# Fitting a nanobody to a PemK/MazF toxin, mutation by mutation

The surface this nanobody covers is made of a helix near the target's C-terminus, the tail that follows it, and neighboring strands and loops. It mixes hydrophobic side chains with polar and positively charged ones. The target is a PemK/MazF family toxin from a type II toxin-antitoxin system of Campylobacterales.

Target sequence: MASVRWADLQRWSLVDVEFGTPKKDIEDKDCADVNTLYTYGINSNNEFSYRHMAIVLSKNLKNSNITVVPLTQTKYGDEENISRIVLDSKKYPRFLYKDTSILCDNIITIEKRVRIKKIVQKWIPLPLRRKIQKTMFHSFK

Starting nanobody: DVQLQASGGGSVQAGGSLRLSCVASQNVSDFHLVGWYRQVPGSQRERVALIVLDFIDYAGSVEGRFTISRDNAKNSIYLQMNNLKPEDSAVYYCRALTSRDYWGQGTQVTVSS

Backbone model:
Amino acid sequence: MASVRWADLQRWSLVDVEFGTPKKDIEDKDCADVNTLYTYGINSNNEFSYRHMAIVLSKNLKNSNITVVPLTQTKYGDEENISRIVLDSKKYPRFLYKDTSILCDNIITIEKRVRIKKIVQKWIPLPLRRKIQKTMFHSFK
Amino acid sequence: DVQLQASGGGSVQAGGSLRLSCVASQNVSDFHLVGWYRQVPGSQRERVALIVLDFIDYAGSVEGRFTISRDNAKNSIYLQMNNLKPEDSAVYYCRALTSRDYWGQGTQVTVSS
């Protein structure tokens, strides 16, 4: 299994992240790999969970802990939500299969070496970076 | 639970300066967001200055006159307010966000002509 090339990680990288397993899944599923749960932990049902892409916001990437904003599948109403950026998958075919929302008000701290599984893009396009910054500030009006 | 204590308000003549302080009961470096808001009675609370991670933004009406900062050693968030105008009169509230959203109790700023 190829390791993550950590030297390529930078602010504005698009990464693939394991956020952990919500408690409801443990109650409803046969979990054969206890070590996976110990590695990533058990989340409350309201915590952001599962495998998702995320965008790196930290400037200093030498720290073990970095901050990201996650991406998730676009849901109904997202285009009207001031905290979300809806990405048309046809405009970003290199990394999107379906319409995807950036959750600009959901700033999450992760341990990079444990939780980052892949660097999907070394950096996102500059117009998207500017839109994320603007949307973050509007999210906390 | 986090406690935020805002202070430094008072009365000042137009053109004067004040420095607001907000002391947190836990390390301010733990917050993804810290900021200052203000409210005049009968109006909605408005954002004045905000730090999100290392990004800083100001309301257009205060840009160039106000400076937000934080001091992790003192667990404190500051708002330096220069060239104050009567329209800056309001109750100023500090804010800090981690997983939960915390607000100070406010400090009154009154700017007379």
């Amino acid at each position: 299994m190829a390791s993550v090339r950590w030297a390529d990680l930078q602010r504005w990288s698009l990464v693939d992240v394991e956020f952990g397993t919500p408690k409801k899944d443990i109650e409803d599923k046969d979990c054969a790999d206890v070590n996976t749960l110990y590695t990533y932990g058990i989340n409350s049902n309201n915590e952001f969970s599962y495998r998702h892409m995320a965008i790196v916001l930290s400037k200093n990437l030498k720290n073990s802990n970095i901050t990201v904003v996650p991406l998730t599948q676009t849901k109904y109403g997202d285009e009207e939500n001031i905290s979300r950026i809806v990405l048309d998958s046809k405009k970003y075919p290199r990394f999107l299969y379906k319409d995807t929302s950036i959750l600009c008000d959901n700033i999450i701290t992760i341990e990079k070496r444990v939780r980052i599984k892949k660097i999907v893009q070394k950096w996102i396009p500059l117009p998207l970076r500017r839109k994320i910054q603007k949307t973050m500030f509007h999210s906390f009006k | 639970d986090v406690q935020l204590q805002a202070s430094g308000g008072g009365s000042v003549q137009a053109g004067g300066s004040l420095r607001l302080s907000c002391v947190a009961s836990q390390n301010v470096s733990d917050f993804h967001l810290v900021g200052w808001y203000r409210q005049v009675p009968g109006s909605q609370r408005e954002r004045v200055a905000l730090i999100v991670l290392d990004f800083i933004d100001y309301a257009g009406s205060v840009e160039g006159r106000f400076t937000i900062s934080r001091d992790n050693a003192k667990n404190s968030i500051y708002l330096q307010m220069n060239n104050l105008k009567p329209e800056d009169s309001a109750v100023y509230y500090c804010r800090a966000l981690t997983s939960r959203d915390y607000w100070g109790q406010g400090t009154q700023v009154t700017v007379s002509s």

Every structure here is predicted, and every effect comes from comparing modelled interfaces rather than from measurement. Residues are numbered sequentially along each chain, not by an antibody scheme. Each step mutates the baseline, meaning the best design so far.

## Step 1: L53Y

L53Y, in CDR2, comes out far behind the starting design in the prediction. The leucine rests against target residues L57, T67 and I107, while the tyrosine variant cannot be placed reliably on the toxin. A longer, rigid ring with a polar tip may fit this mostly aliphatic patch poorly.

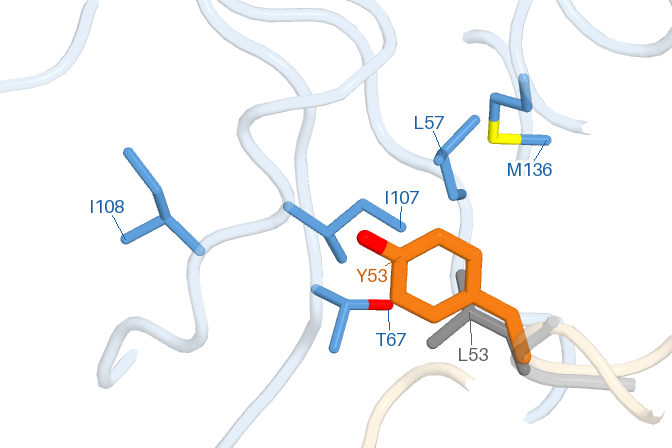
L53Y laid onto the baseline pose near target L57, T67 and I107, with the old side chain gray, the new one orange and target residues blue. Only one of the repeated predictions is pictured each time, with dashes for its possible hydrogen bonds; the description keeps to bonds found in a majority of the models.

## Step 2: F55T

The prediction puts F55T, also in CDR2, far behind. The phenylalanine spans target R11, W12, Q133, M136 and F137, and with threonine no dependable binding position emerges. A short, branched, polar side chain probably lacks the reach to cover this surface.

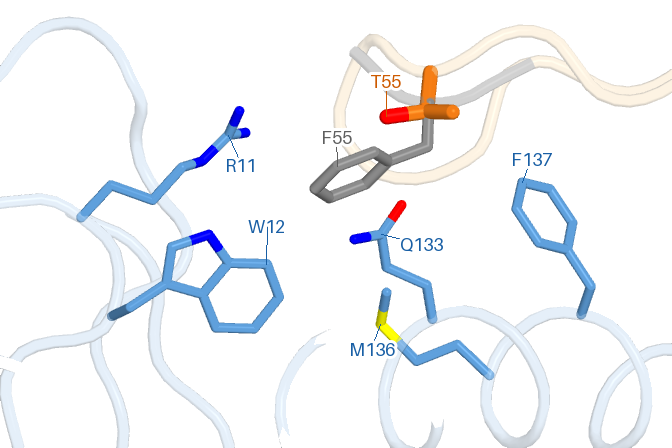
F55T overlaid on the baseline pose beside target R11, W12, Q133, M136 and F137.

## Step 3: V52A+D54Y+F55L+R95K

Together, V52A+D54Y+F55L+R95K fall far behind in the prediction. In the baseline, binder V52 and F55 both touch target F137, binder D54 forms a salt bridge with target R11, and R95 in CDR3 grazes target F140 and K141. The variant's placement is uncertain. Shrinking hydrophobic side chains and removing a charge pair could both hurt, but their effects cannot be separated.

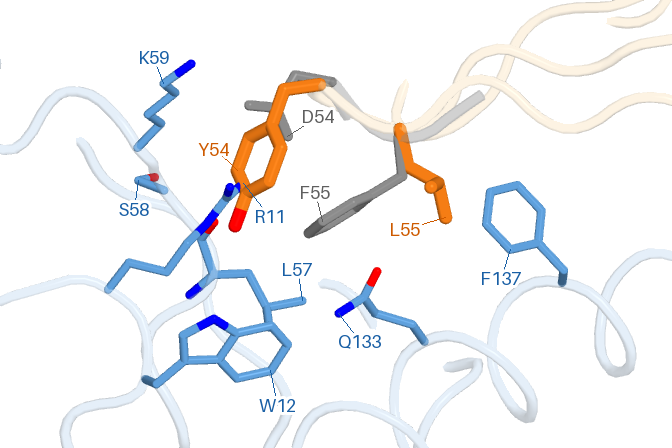
F55L and D54Y laid onto the baseline pose, with target residues including R11, W12 and F137.

## Step 4: D54E

D54E alone lands far behind in the prediction. Glutamate keeps the negative charge that aspartate offers to target R11, yet the modelled complex becomes unreliable. The side chains differ by just a methylene group, which suggests that geometry matters at this CDR2 position, either for the salt bridge or for the shape of the loop.

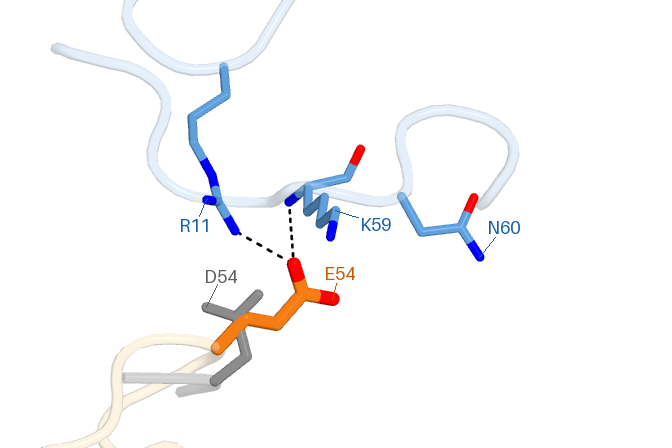
D54E beside target R11, K59 and N60.

## Step 5: H32T+L50V+V52I+I56W

With H32T+L50V+V52I+I56W, the design comes out far behind in the prediction. H32 in CDR1 lies against target I107 and hydrogen bonds to its backbone and to target T109. In CDR2, L50 and V52 meet target F137, which binder I56 only brushes. The variant has no trustworthy pose, perhaps because both areas are disturbed at once.

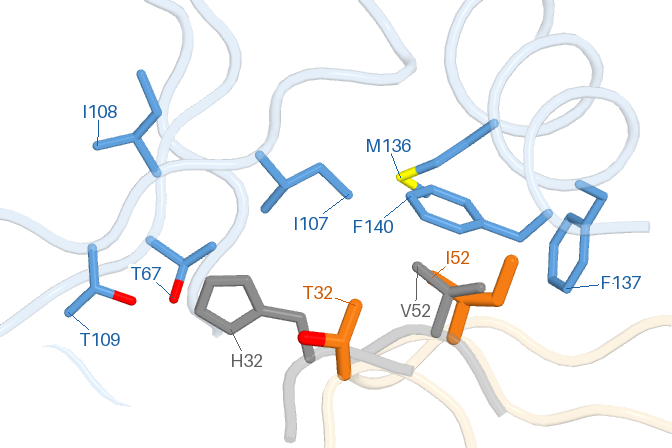
V52I and H32T with target residues including I107, T109 and F137.

## Step 6: F55M+D57N+Y58L+T98S

F55M+D57N+Y58L+T98S comes out far ahead in the prediction and becomes the baseline. Where F55 spread from target R11 and W12 to the helix, M55 lies along the helix at Q133 and K134. Binder N57 keeps the aspartate's contact with target F137 without its charge. Binder position 58 has no lasting contact before or after, and S98 in CDR3 now just reaches target I107.

The whole nanobody also shifts. Its H32 trades the hydrogen bond with target T109 for one with T67 and settles against target L57 and T67, while its L53 leaves target T67 and I107. A flexible methionine and a neutral neighbor for target F137 may favor this arrangement, though neither mutation is tested alone.

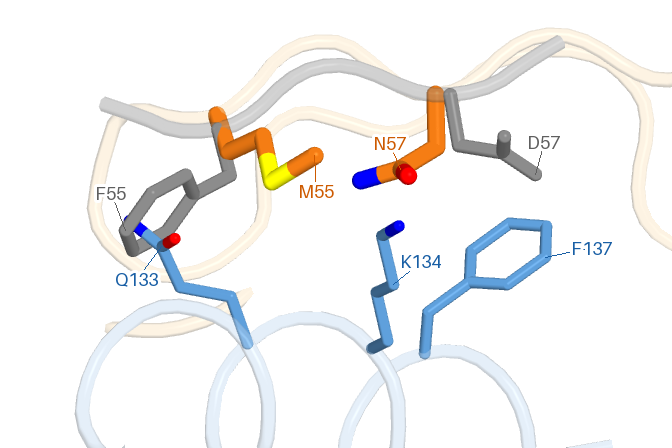
F55M and D57N near target Q133, K134 and F137, with the old binder laid onto the new pose.

## Step 7: V52M

Against the new baseline, V52M falls far behind in the prediction. Valine contacts target Q133, M136 and F137. Methionine keeps M136 and F137 but reaches to target I107 and F140, and the pose moves again. Binder L53 and M55 gain contacts, while H32 loses its hold on target L57 and T67, hydrogen bond included. The longer side chain seems to push the nanobody out of a better seat.

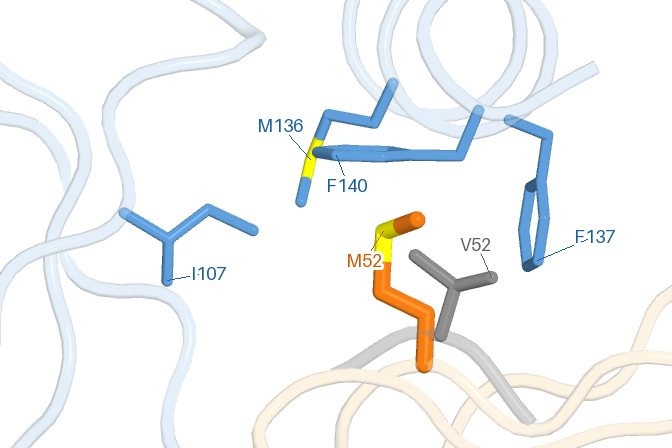
V52M among target I107, M136, F137 and F140, with the old binder laid onto the new pose.

## Step 8: S98T

S98T, which restores the original threonine, comes out about level in the prediction, so the baseline keeps serine. Either residue only skims target I107. This reversal suggests that the gain in step 6 owes little to T98S and comes from somewhere among the three CDR2 mutations.

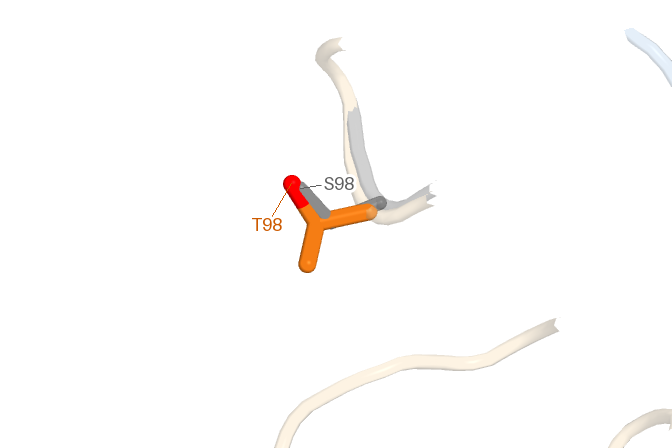
S98T, with no target residue close enough to be drawn.

## Step 9: S29D

S29D, in CDR1, moves ahead in the prediction and joins the baseline. Serine has no consistent partner on the toxin, whereas aspartate makes glancing contact with target K59. Attraction between opposite charges is a plausible reason, since it can act without tight packing.

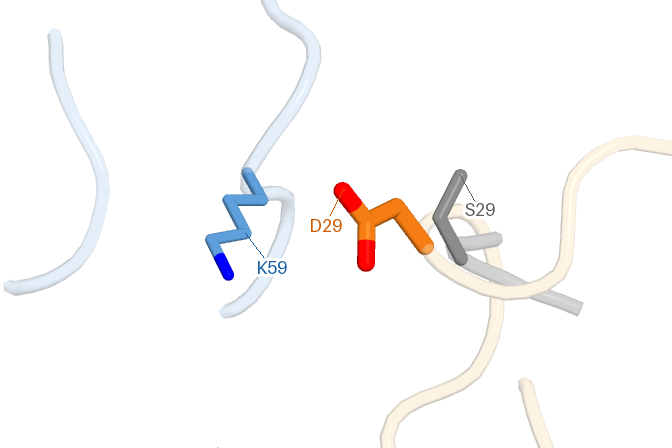
S29D beside target K59.

## Step 10: H32F+M55Y+S98W+S99W

The aromatic set H32F+M55Y+S98W+S99W comes out behind in the prediction. F32 still touches target T67 and I107, but loses target L57 and cannot make histidine's hydrogen bond to T67. Neither tryptophan finds a steady partner, so binder S99's contact with target I107 and hydrogen bond to T109 disappear.

Y55 adds contact with target F137, and both it and binder D54 gain backbone hydrogen bonds to target Q133. Meanwhile, framework residues Y37 and R47 lose their hydrogen bonds to the target backbone at F140 and F137. The losses appear to outweigh the gains, though no single mutation can be blamed.

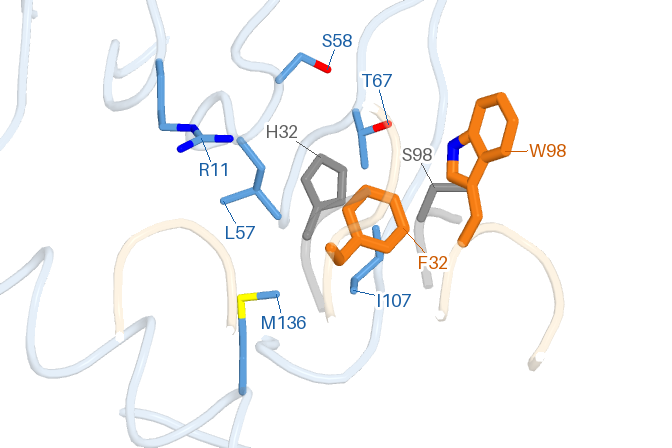
H32F and S98W with target residues including L57, T67 and I107.

## Step 11: R95H

R95H leaves the design far behind in the prediction. In this baseline, the CDR3 arginine hydrogen bonds to the backbone of target F140. With histidine, the nanobody has no well-defined position. The shorter, mostly neutral side chain probably cannot stand in for arginine's long hydrogen bond donor.

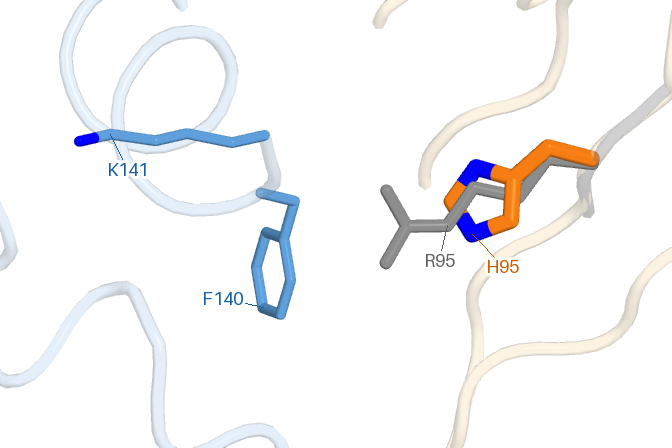
R95H laid onto the baseline pose near target F140 and K141.

## Step 12: V52G+L53I+N57S+R95G

The prediction places V52G+L53I+N57S+R95G far behind. By now, binder L53 nestles among target W12, L57, Q133 and M136, with a backbone hydrogen bond to Q133. Binder V52 covers target M136 and F137, N57 also meets F137, and R95 holds the target's tail. The variant cannot be positioned with confidence. The glycines remove interface side chains and may loosen the backbone, but the other mutations could also contribute.

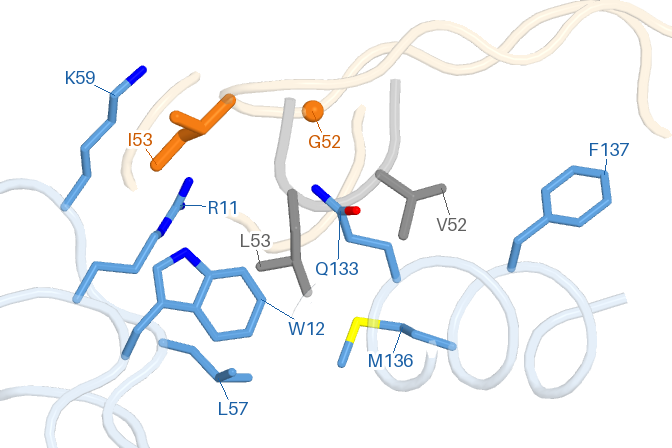
L53I and V52G overlaid on the baseline pose, with target residues including W12, L57, M136 and F137.

## Step 13: D30F+L53N+D54L+S99T

D30F+L53N+D54L+S99T ends up far behind in the prediction. In the baseline, binder D30 brushes target N60, L53 occupies its hydrophobic site, D54 forms salt bridges with target R11 and K59, and S99 hydrogen bonds to target T109. No reliable complex emerges for the variant. One likely problem is mismatched chemistry, with a polar amide facing hydrophobic residues and a leucine facing positive charges.

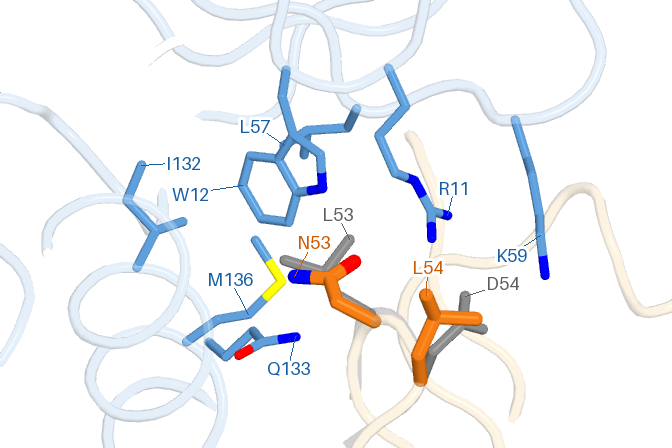
L53N and D54L laid onto the baseline pose, with target residues including R11, W12, K59 and M136.

## Step 14: V52R+R95D+L97N+S99M

Combining V52R+R95D+L97N+S99M sends the design far behind in the prediction. Binder V52 lies against target M136 and F137, and binder L97 against target I107 and F140, so the mutations bring charged or polar groups to hydrophobic sites. They also remove the side chains that hydrogen bond to target F140 and T109. Any of these changes could be costly, and the variant's pose is too uncertain to say more.

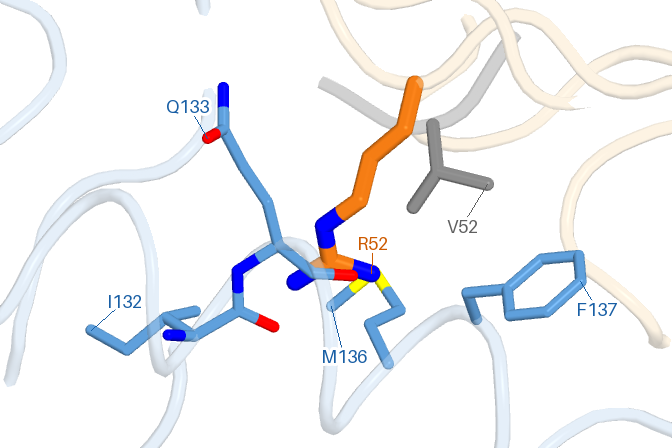
V52R overlaid on the baseline pose beside target I132, Q133, M136 and F137.

## Step 15: L97F

L97F, in CDR3, comes out behind in the prediction. Leucine and phenylalanine both contact target I107 and F140, so the direct partners do not explain the result. Elsewhere, binder R95 loses its hydrogen bond to the backbone of target F140, and binder S99 loses contact with target I107. Binder D30 and R47 gain hydrogen bonds to target N60 and the F140 backbone, respectively. The larger ring may crowd its CDR3 neighbors.

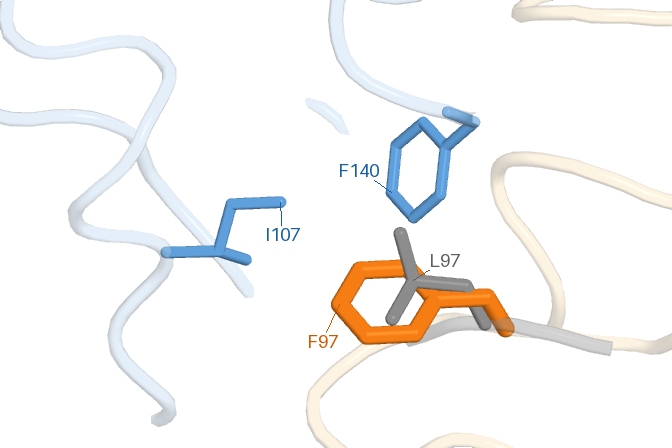
L97F against target I107 and F140.

## The resulting design

The best design is the baseline from step 9, carrying S29D+F55M+D57N+Y58L+T98S. It comes out far ahead of the start in the prediction, with a confidently modelled interface.

Final nanobody: DVQLQASGGGSVQAGGSLRLSCVASQNVDDFHLVGWYRQVPGSQRERVALIVLDMINLAGSVEGRFTISRDNAKNSIYLQMNNLKPEDSAVYYCRALSSRDYWGQGTQVTVSS

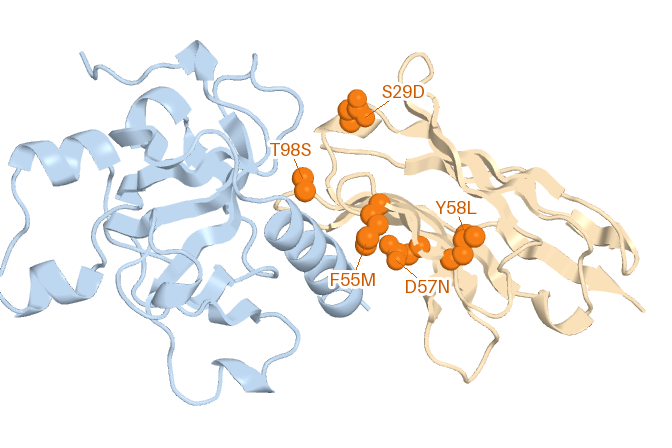
The final complex, with the target pale blue, the binder pale orange and side chains that differ from the start as orange spheres.

## What this target wants from a binder

The predictions favor moderately sized aliphatic side chains over the target's hydrophobic center. Binder L50 and V52 cover target F137, binder L53 sits among target W12, L57 and M136, and binder L33 and L97 meet target F140. Extra bulk is best avoided at binder positions 52, 53 and 97, where V52M, L53Y and L97F each fall behind alone. Along the helix, flexible M55 and neutral N57 are favored as part of a set with L58.

Around that center, the favored design keeps specific hydrogen bonds. Binder H32 and S99 pair with target T67 and T109, respectively, while binder Y37, R47 and R95 hold the target backbone at F137 and F140. Every variant that replaces H32, R95 or S99 falls behind, though only R95 is tested alone.

Near target R11 and K59, the predictions favor negative charge, with aspartate at binder positions 29 and 54. At position 54, even glutamate is disfavored. They also argue against a short polar residue such as threonine at binder position 55, and against combinations that strip away the central hydrophobic side chains or make them polar.